Side-chain swaps in a nanobody designed against nitrogen regulatory protein P-II 1

Target, nitrogen regulatory protein P-II 1 from Eubacteriales: MKKIEAIVRPEQIEILKDALLKAKINGITINQVFGCGNQYGWTEYHRGTEIIMNTLPKVEFKIVVPDDRLEEIISIIVQNSQTGEVGDGKIFVTEVIDCIRIRSGERGNAAL

Starting nanobody: QVQLVESGGGSVQAGGSLRLSCAASGYTFRPIAYGWFRQAPGKEREGVAALEYFRKETYYADSVKGRFTVSLDNAKNTVYLQMNSLKPEDTALYYCAAANAPLDDFEDESEYAYWGQGTQVTVSA

Here is the predicted structure of the unmutated complex.
Amino acid sequence: MKKIEAIVRPEQIEILKDALLKAKINGITINQVFGCGNQYGWTEYHRGTEIIMNTLPKVEFKIVVPDDRLEEIISIIVQNSQTGEVGDGKIFVTEVIDCIRIRSGERGNAAL
Amino acid sequence: QVQLVESGGGSVQAGGSLRLSCAASGYTFRPIAYGWFRQAPGKEREGVAALEYFRKETYYADSVKGRFTVSLDNAKNTVYLQMNSLKPEDTALYYCAAANAPLDDFEDESEYAYWGQGTQVTVSA
């Protein structure tokens, strides 16, 4: 099993969610987050002091998938979130050693 | 952005065969699905065939089932439409299309995000 953590632009929430649901992905967690990276936001002046506004709102999609669906789901995320501009975000992939459905005690891919 | 270029169109007599090609490029991750559409003069564009890449599923309109075959060559990033037993009513401009998500209805144009410019197929009696 693989965990996918996709950091994407906030305006992509509905488009990406709909595409993942069409792919029959169960258990999508969506979080509002803030990112600060190498891109600069904008500069404002308050009482003659420069303030750099470079903490930007982003959305995190968290999804756990079987190994054999990883490339499919990555492709869906990129195609439904990519603009080609700085700030498109990143996808992080990590190994998941087990998943347990609390209701039933099912384990592994059966619990997804 | 995904770019799609069709080729292989031409003129053929009824009962003949043609193979259309659709070369896909300009992507870092391949499209989720590909579709073939056609538009005859004075008619609306209609879905002909489709292929879902990851699910390995193919779909055909009733009018072409058994005569047309859609396939993908991964090494060449090229989708094919093999058209056999061609009929005059198959005369149309054929378009390749690509989707960013699995298909609910392969004949629905709104499911496809990218389109080629089309290749002409003419079938004479």

Residues are numbered sequentially along each chain, not by an antibody scheme. All structures and outcomes here were computed, and none came from an experiment.

The site comprised two helical stretches of the target, one bearing A19, K22 and A23 and the other running from E71 to N80, with Q82 in an adjoining loop. The starting nanobody reached it with all three binding loops. F29, R30 and I32 of CDR1 lay along the second stretch. In CDR2, F54 and R55 met its acidic end, where R55 formed a salt bridge with target E72. From CDR3, N100, A101 and P102 spanned both stretches, and E111 paired with target K22.

1. F54G removed the CDR2 ring that rested against target E71, E72 and S75. Predicted affinity decreased sharply, and the starting design was retained. The variant could not be placed reliably on the target, suggesting that the surface covered by the ring helped to anchor the complex.

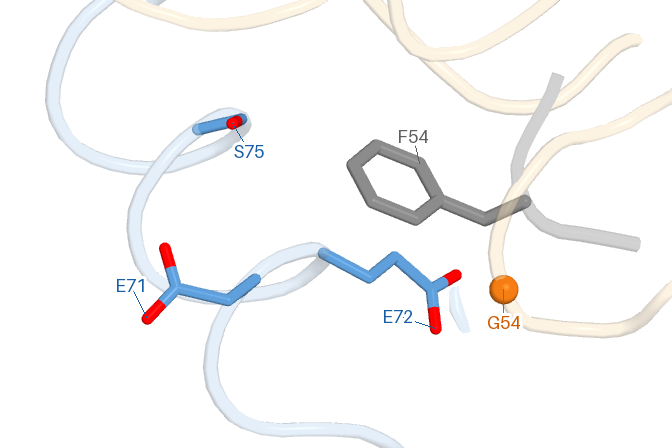
F54G beside target E71, E72 and S75, with the old side chain gray, the new one orange and target residues blue, as in all close-ups. These views use one predicted model apiece and draw its polar contacts as dashes; the description keeps to bonds found in a majority of the models.

2. R30K+F54I changed a CDR1 residue with a backbone hydrogen bond to target Q79, along with the same CDR2 ring. The pair greatly underperformed in silico and was dropped. Again no dependable binding geometry emerged. Branched isoleucine may have been a poor substitute for a flat ring, although the lysine's effect could not be separated.

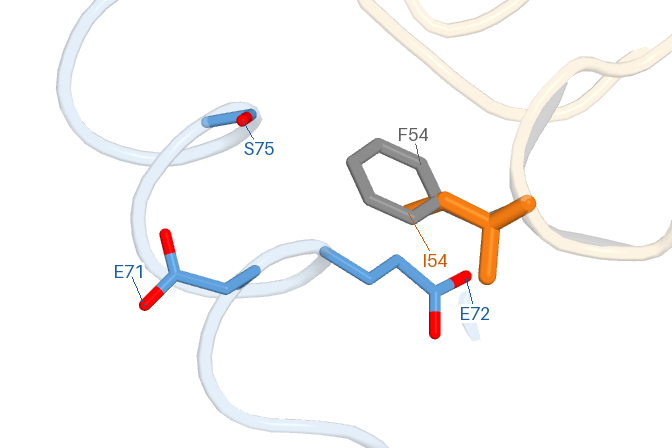
F54I near target E71, E72 and S75, with the variant laid onto the earlier design's pose.

3. A101G deleted the CDR3 methyl group at a position lying against target A19 and K22. The modelled interaction got weaker, so alanine stayed. Glycine made no lasting contact, and neighboring P102 stopped packing against target K22. The methyl probably both filled a small space and steadied the loop.

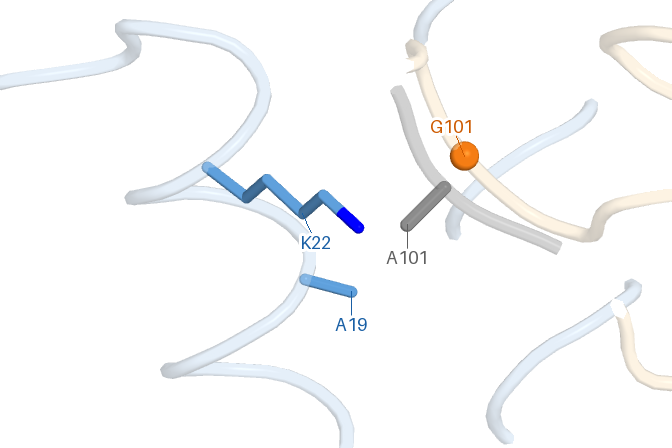
A101G with target A19 and K22.

4. P102Y replaced a CDR3 proline that touched target K22, A23 and I76 and hydrogen-bonded to K22 through its backbone. This variant came out ahead in the prediction and became the best design so far. Tyrosine packed against target K22, A23 and E72 and hydrogen-bonded to E72, so its advantage may have been a reach that linked both helical stretches. Binder D104 gained a salt bridge to target K22, while R55 lost its bridge to target E72 and its proximity to the like-charged target R69. The backbone bond to target Q79 passed from R30 to F29.

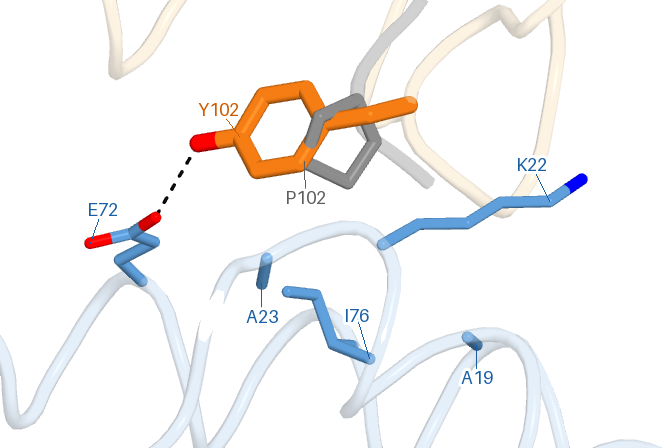
P102Y among target A19, K22, A23, E72 and I76.

5. N100S shortened a CDR3 residue that packed against target Q79, hydrogen-bonded to its backbone and made a backbone bond to target N80. Predicted affinity was essentially unchanged, and the swap was not adopted. Serine kept only the bond to N80, which implied that the asparagine's contacts with Q79 added little.

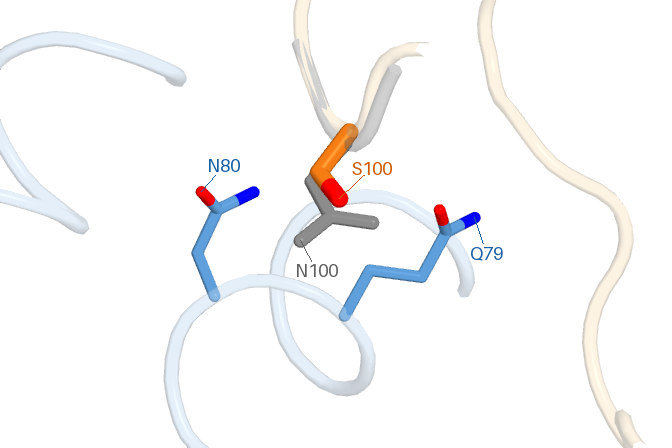
N100S next to target Q79 and N80.

6. I32Q+A101Y altered two nonpolar contacts, that of I32 with target S75 and I76 and that of A101 with target A19. The variant was far inferior by the score and was discarded. Its position on the target was uncertain. A polar amide at a hydrophobic contact, a large ring in a methyl-sized space, or both could have been responsible.

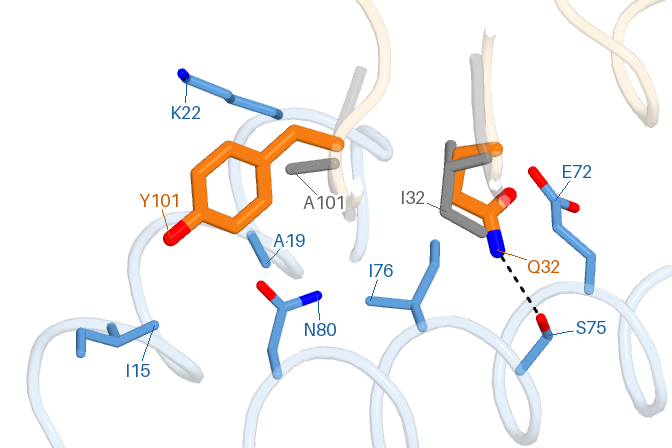
I32Q+A101Y with nearby target residues, including A19, K22, S75 and I76.

7. F29Y+R30P changed adjacent CDR1 residues. F29 lay on target I74, S75 and V78 with a backbone bond to Q79, whereas R30 by now only grazed S75 and Q79. The modelled interaction got stronger, and both swaps were carried forward. The contacts stayed the same and offered no explanation. Proline restricts the backbone and may have held the loop in a suitable shape, but this pair did not isolate its effect.

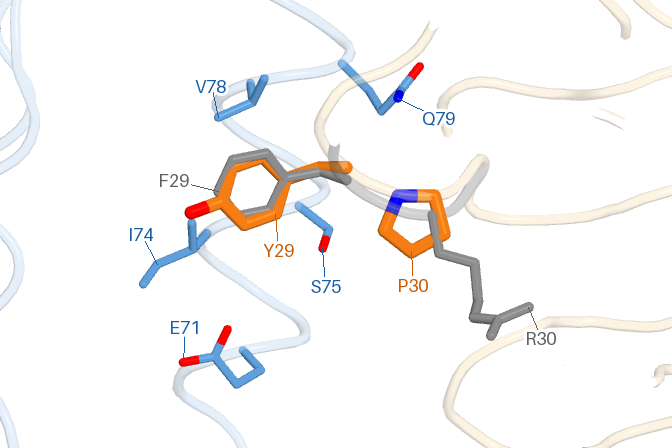
F29Y+R30P along target E71, I74, S75, V78 and Q79.

8. F54Y+Y102M changed both rings that met target E72. F54 also covered target E71 and S75, and Y102 touched A23 and supplied a hydrogen bond to E72. The variant fell far behind in the prediction and was set aside. Y54 preserved the phenylalanine's contacts, but M102 retained only target A23, and binder E111 replaced D104 as the partner of target K22. Loss of the Y102 link to E72 was a plausible cause, though a cost from the new hydroxyl at 54 remained possible.

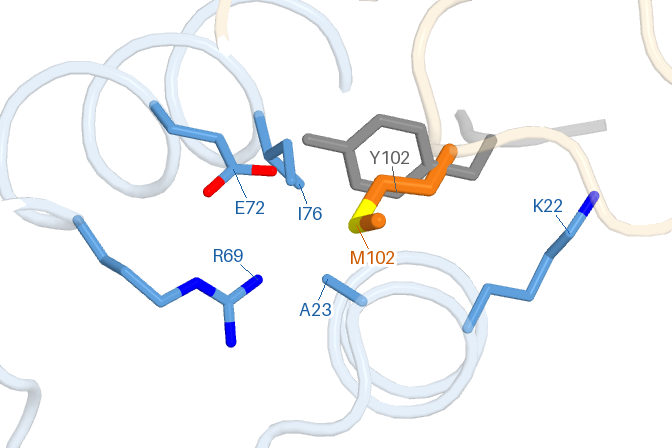
Y102M with target K22, A23, R69, E72 and I76.

9. Y34F+N100R combined a CDR1 position that had no persistent target contact with the CDR3 residue adjoining target Q79 and N80. The pair outperformed the best design so far in silico and replaced it. F34 still made no steady contact, R100 kept the packing on Q79 and the backbone bond to N80, and Y102 regained contact with target K22. Arginine's long side chain might have lain better against Q79, or F34 might have adjusted the loops from within.

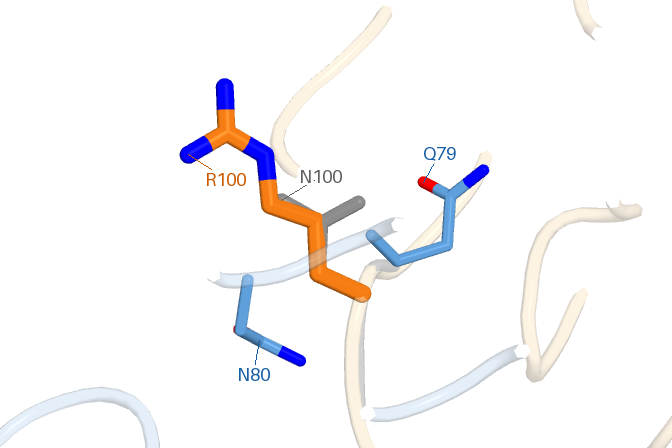
N100R beside target Q79 and N80.

10. I32Y introduced an aromatic ring where isoleucine had fitted against target S75 and I76. Predicted affinity decreased steeply, so I32 was kept. The prediction failed to settle on a convincing complex. With no other swap involved, the likeliest reading was that tyrosine was too bulky for this spot on the helix.

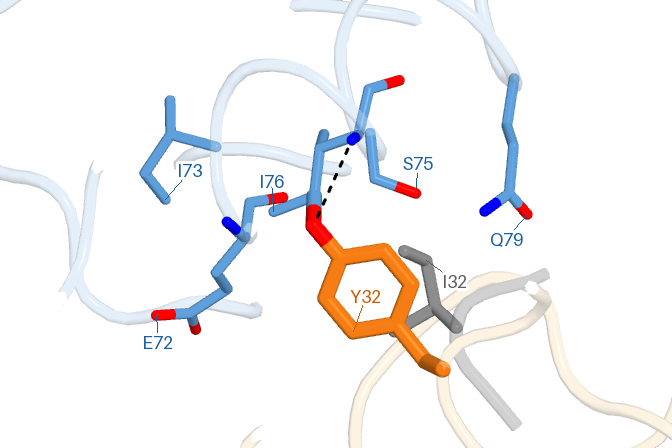
I32Y near target E72, I73, S75, I76 and Q79.

11. Y29F+P30R restored the original residues at two CDR1 positions, where Y29 covered target I74, S75 and V78 and P30 brushed S75 and Q79. The reversal was inferior by the score and was not retained. Contacts were again unaltered. This agreed with variant 7 and hinted at an effect on loop shape.

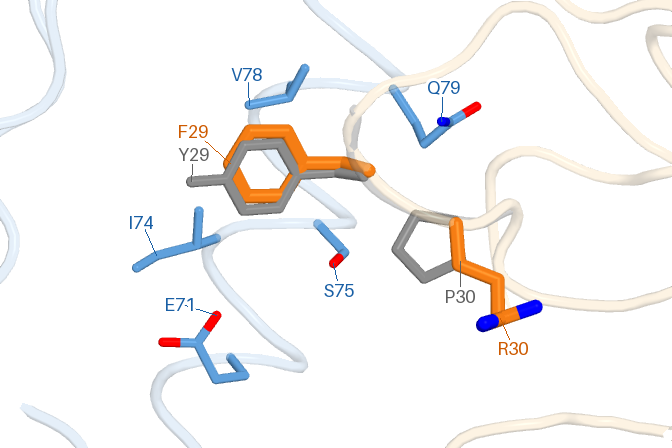
Y29F+P30R along target E71, I74, S75, V78 and Q79.

12. P30G exchanged the proline, in marginal contact with target S75 and Q79, for the most flexible residue. It underperformed in silico, and proline stayed. Glycine touched the target just as lightly, and binder I32 even added a contact with Q79. Since no contact was lost, the result supported a role for backbone rigidity at position 30.

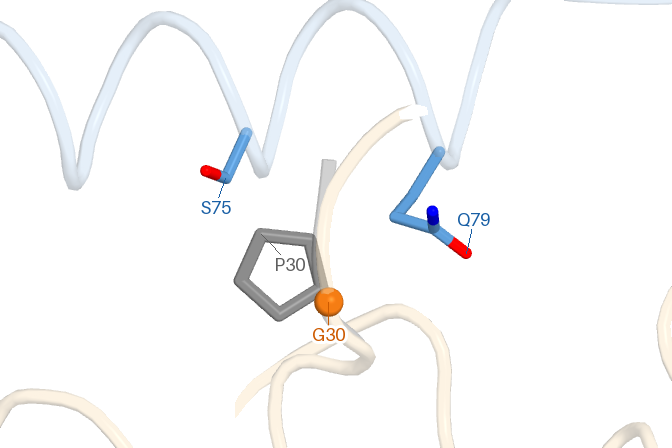
P30G near target S75 and Q79.

13. Y29F+K56G removed the hydroxyl from the ring on target I74, S75 and V78, along with a CDR2 side chain that had no regular partner on the target. The variant came out level in the prediction, and neither swap was taken up. F29 reproduced the tyrosine's contacts, and G56 made no steady ones. Unless the two effects cancelled, the hydroxyl was dispensable, pointing to the proline as the main contributor in variant 7.

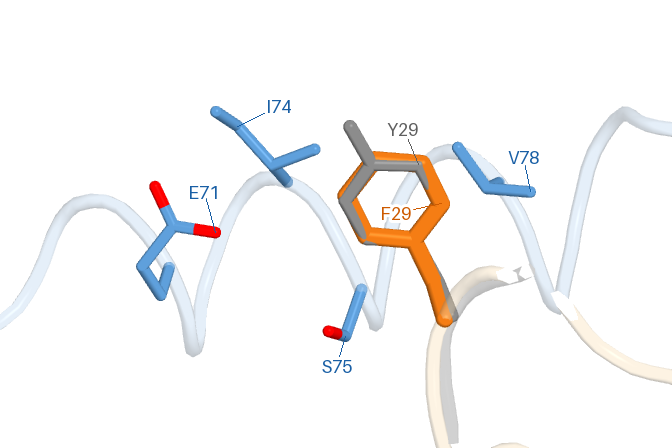
Y29F with target E71, I74, S75 and V78.

14. P30Y+Y102V replaced the proline bordering target S75 and Q79 and the tyrosine spanning target K22, A23 and E72. The modelled interaction got much weaker, and both swaps were rejected. Y30 made backbone bonds to S75 and Q79 as Y29 lost its own to Q79. V102 touched A23 and bonded to K22 through its backbone, but did not reach E72. New links from binder T28 to target Q82 and from binder R55 to target E72 apparently could not make up for a looser CDR1, the missing ring at 102, or both.

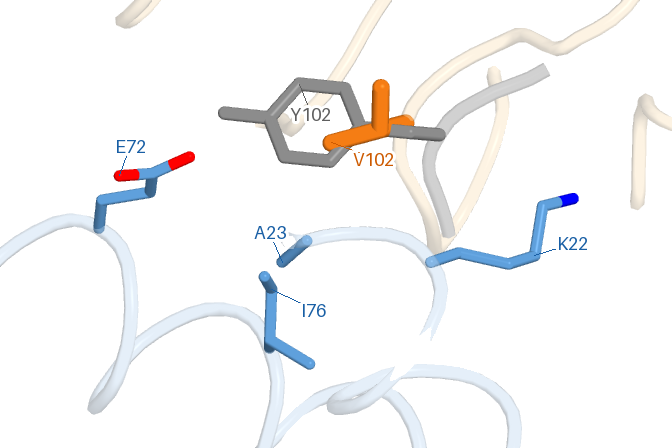
Y102V among target K22, A23, E72 and I76.

15. Y29V+P31Y changed the ring lying on target I74, S75 and V78 and a second CDR1 proline, which skimmed target Q79. Predicted affinity decreased, leaving the best design so far in place. Both new residues packed against Q79, and V29 still touched S75 and V78, but it no longer reached I74. The shorter reach may have mattered, as may the loss of proline's constraint at 31.

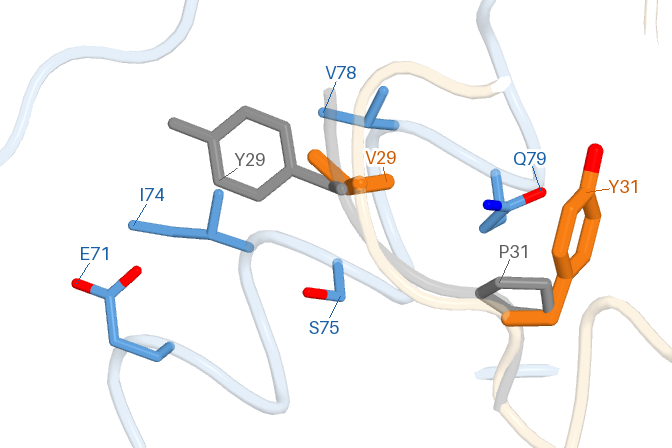
Y29V+P31Y beside target E71, I74, S75, V78 and Q79.

16. F54K+Y114E put charges in place of the ring on target E71, E72 and S75 and of a CDR3 tyrosine at the fringe of target Q79. The pair lagged far behind in the prediction and was not kept. K54 touched only E72 and formed no salt bridge, E114 made no stable contact, and Y102 lost its packing on target K22. Although Y114E may have contributed, complementary charge seemed unable to replace the ring's broad coverage.

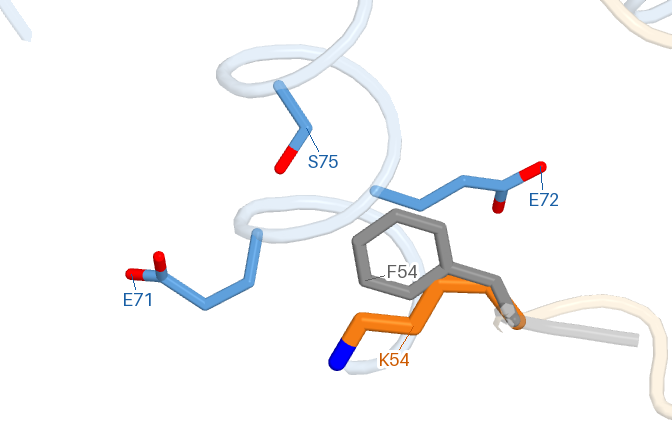
F54K facing target E71, E72 and S75.

17. P31Q+F54N placed amides at the proline near target Q79 and at the ring covering target E71, E72 and S75. This variant was greatly inferior by the score and was abandoned. Q31 remained peripheral, and N54 had no consistent contact. Binder Y53 now packed against target E72, while I32 lost target S75 and Y29 lost its bond to target Q79. These shifts suggested that the nanobody had settled differently without F54, although P31Q could also have disturbed CDR1.

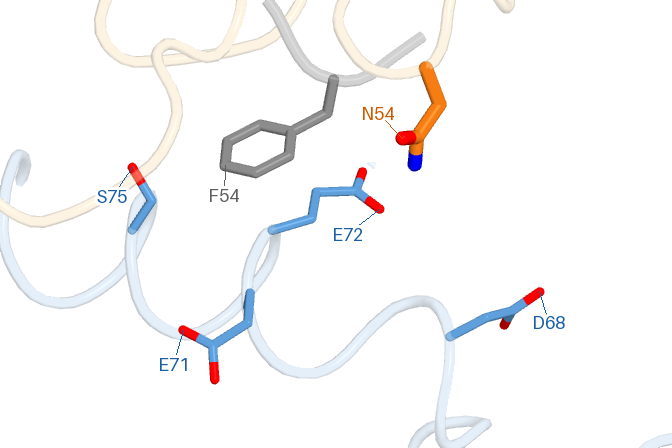
F54N near target D68, E71, E72 and S75.

18. F54T+Y102Q substituted smaller polar residues for both rings around target E72, affecting their contacts with target E71 and S75 and with K22 and A23, respectively. It underperformed by a wide margin in silico, and both rings were retained. No trustworthy arrangement of the complex was found. Hydrogen-bonding groups alone were probably insufficient here, but the loss could not be divided between the swaps.

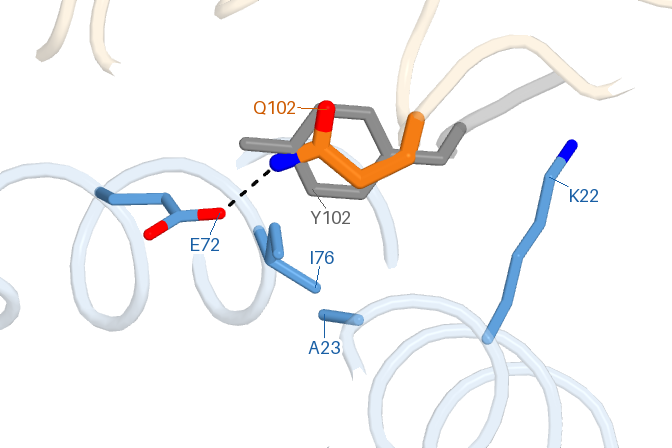
Y102Q with target K22, A23, E72 and I76.

19. P30R+R100N returned two positions to their starting residues, removing the proline near target S75 and Q79 and the arginine against Q79 and N80. Predicted affinity decreased greatly, and neither reversal was kept. R30 made only slight contact, N100 held the arginine's contacts and added a hydrogen bond to the Q79 backbone, and binder E111 gained a salt bridge to target K22. The contacts therefore did not explain the drop. Its greater size than in variant 11, which also carried P30R, suggested that R100 contributed alongside P30.

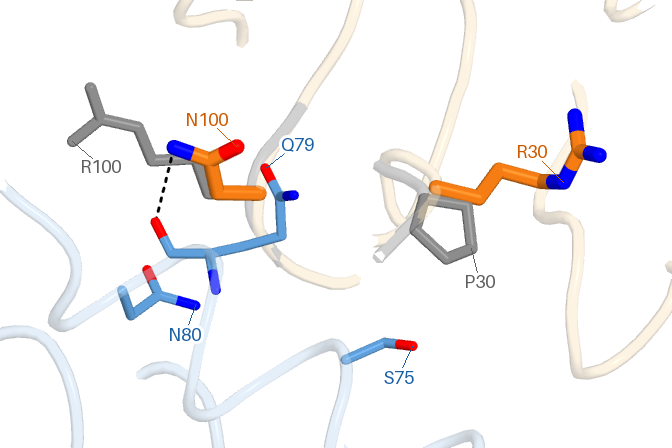
P30R+R100N beside target S75, Q79 and N80.

The best design overall was variant 9, carrying F29Y+R30P+Y34F+N100R+P102Y. It was far superior to the start by the score, and its interface was predicted with confidence.

Final nanobody: QVQLVESGGGSVQAGGSLRLSCAASGYTYPPIAFGWFRQAPGKEREGVAALEYFRKETYYADSVKGRFTVSLDNAKNTVYLQMNSLKPEDTALYYCAAARAYLDDFEDESEYAYWGQGTQVTVSA

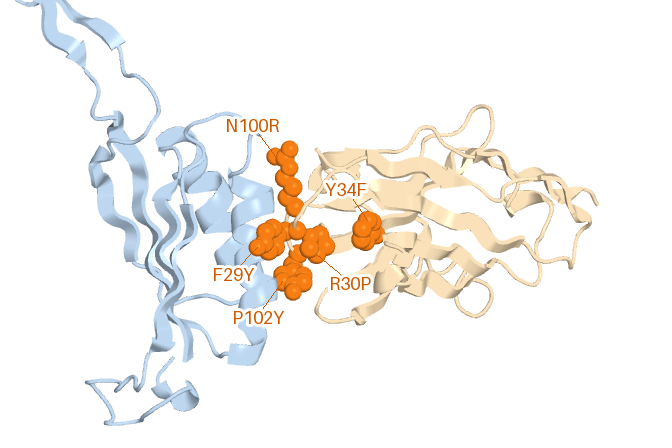
The final complex, with the target pale blue, the nanobody pale orange and side chains that differ from the start shown as orange spheres.

Against this target, the predictions favored three aromatic contacts. Binder F54 covered target E71, E72 and S75, and Y102 joined target K22 and A23 to E72, where it made a hydrogen bond. At binder position 29, tyrosine or phenylalanine appeared equally suited to target I74, S75 and V78. Compact nonpolar residues were preferred at two other contacts, with I32 on target S75 and I76 and A101 on target A19. Proline was favored at 30, probably for loop shape. Arginine at 100, against target Q79 and N80, also appeared useful, though it was never tested alone, and binder D104 supplied a salt bridge to target K22.

The predictions disfavored glycine at binder positions 30, 54 and 101 and a bulky ring at 32. Every variant that replaced F54 or Y102 came out far behind, although most carried a second swap. Added hydrogen bonds or salt bridges did not rescue those designs, so the predictions favored preserving the rings and the shape of CDR1 over collecting extra polar contacts.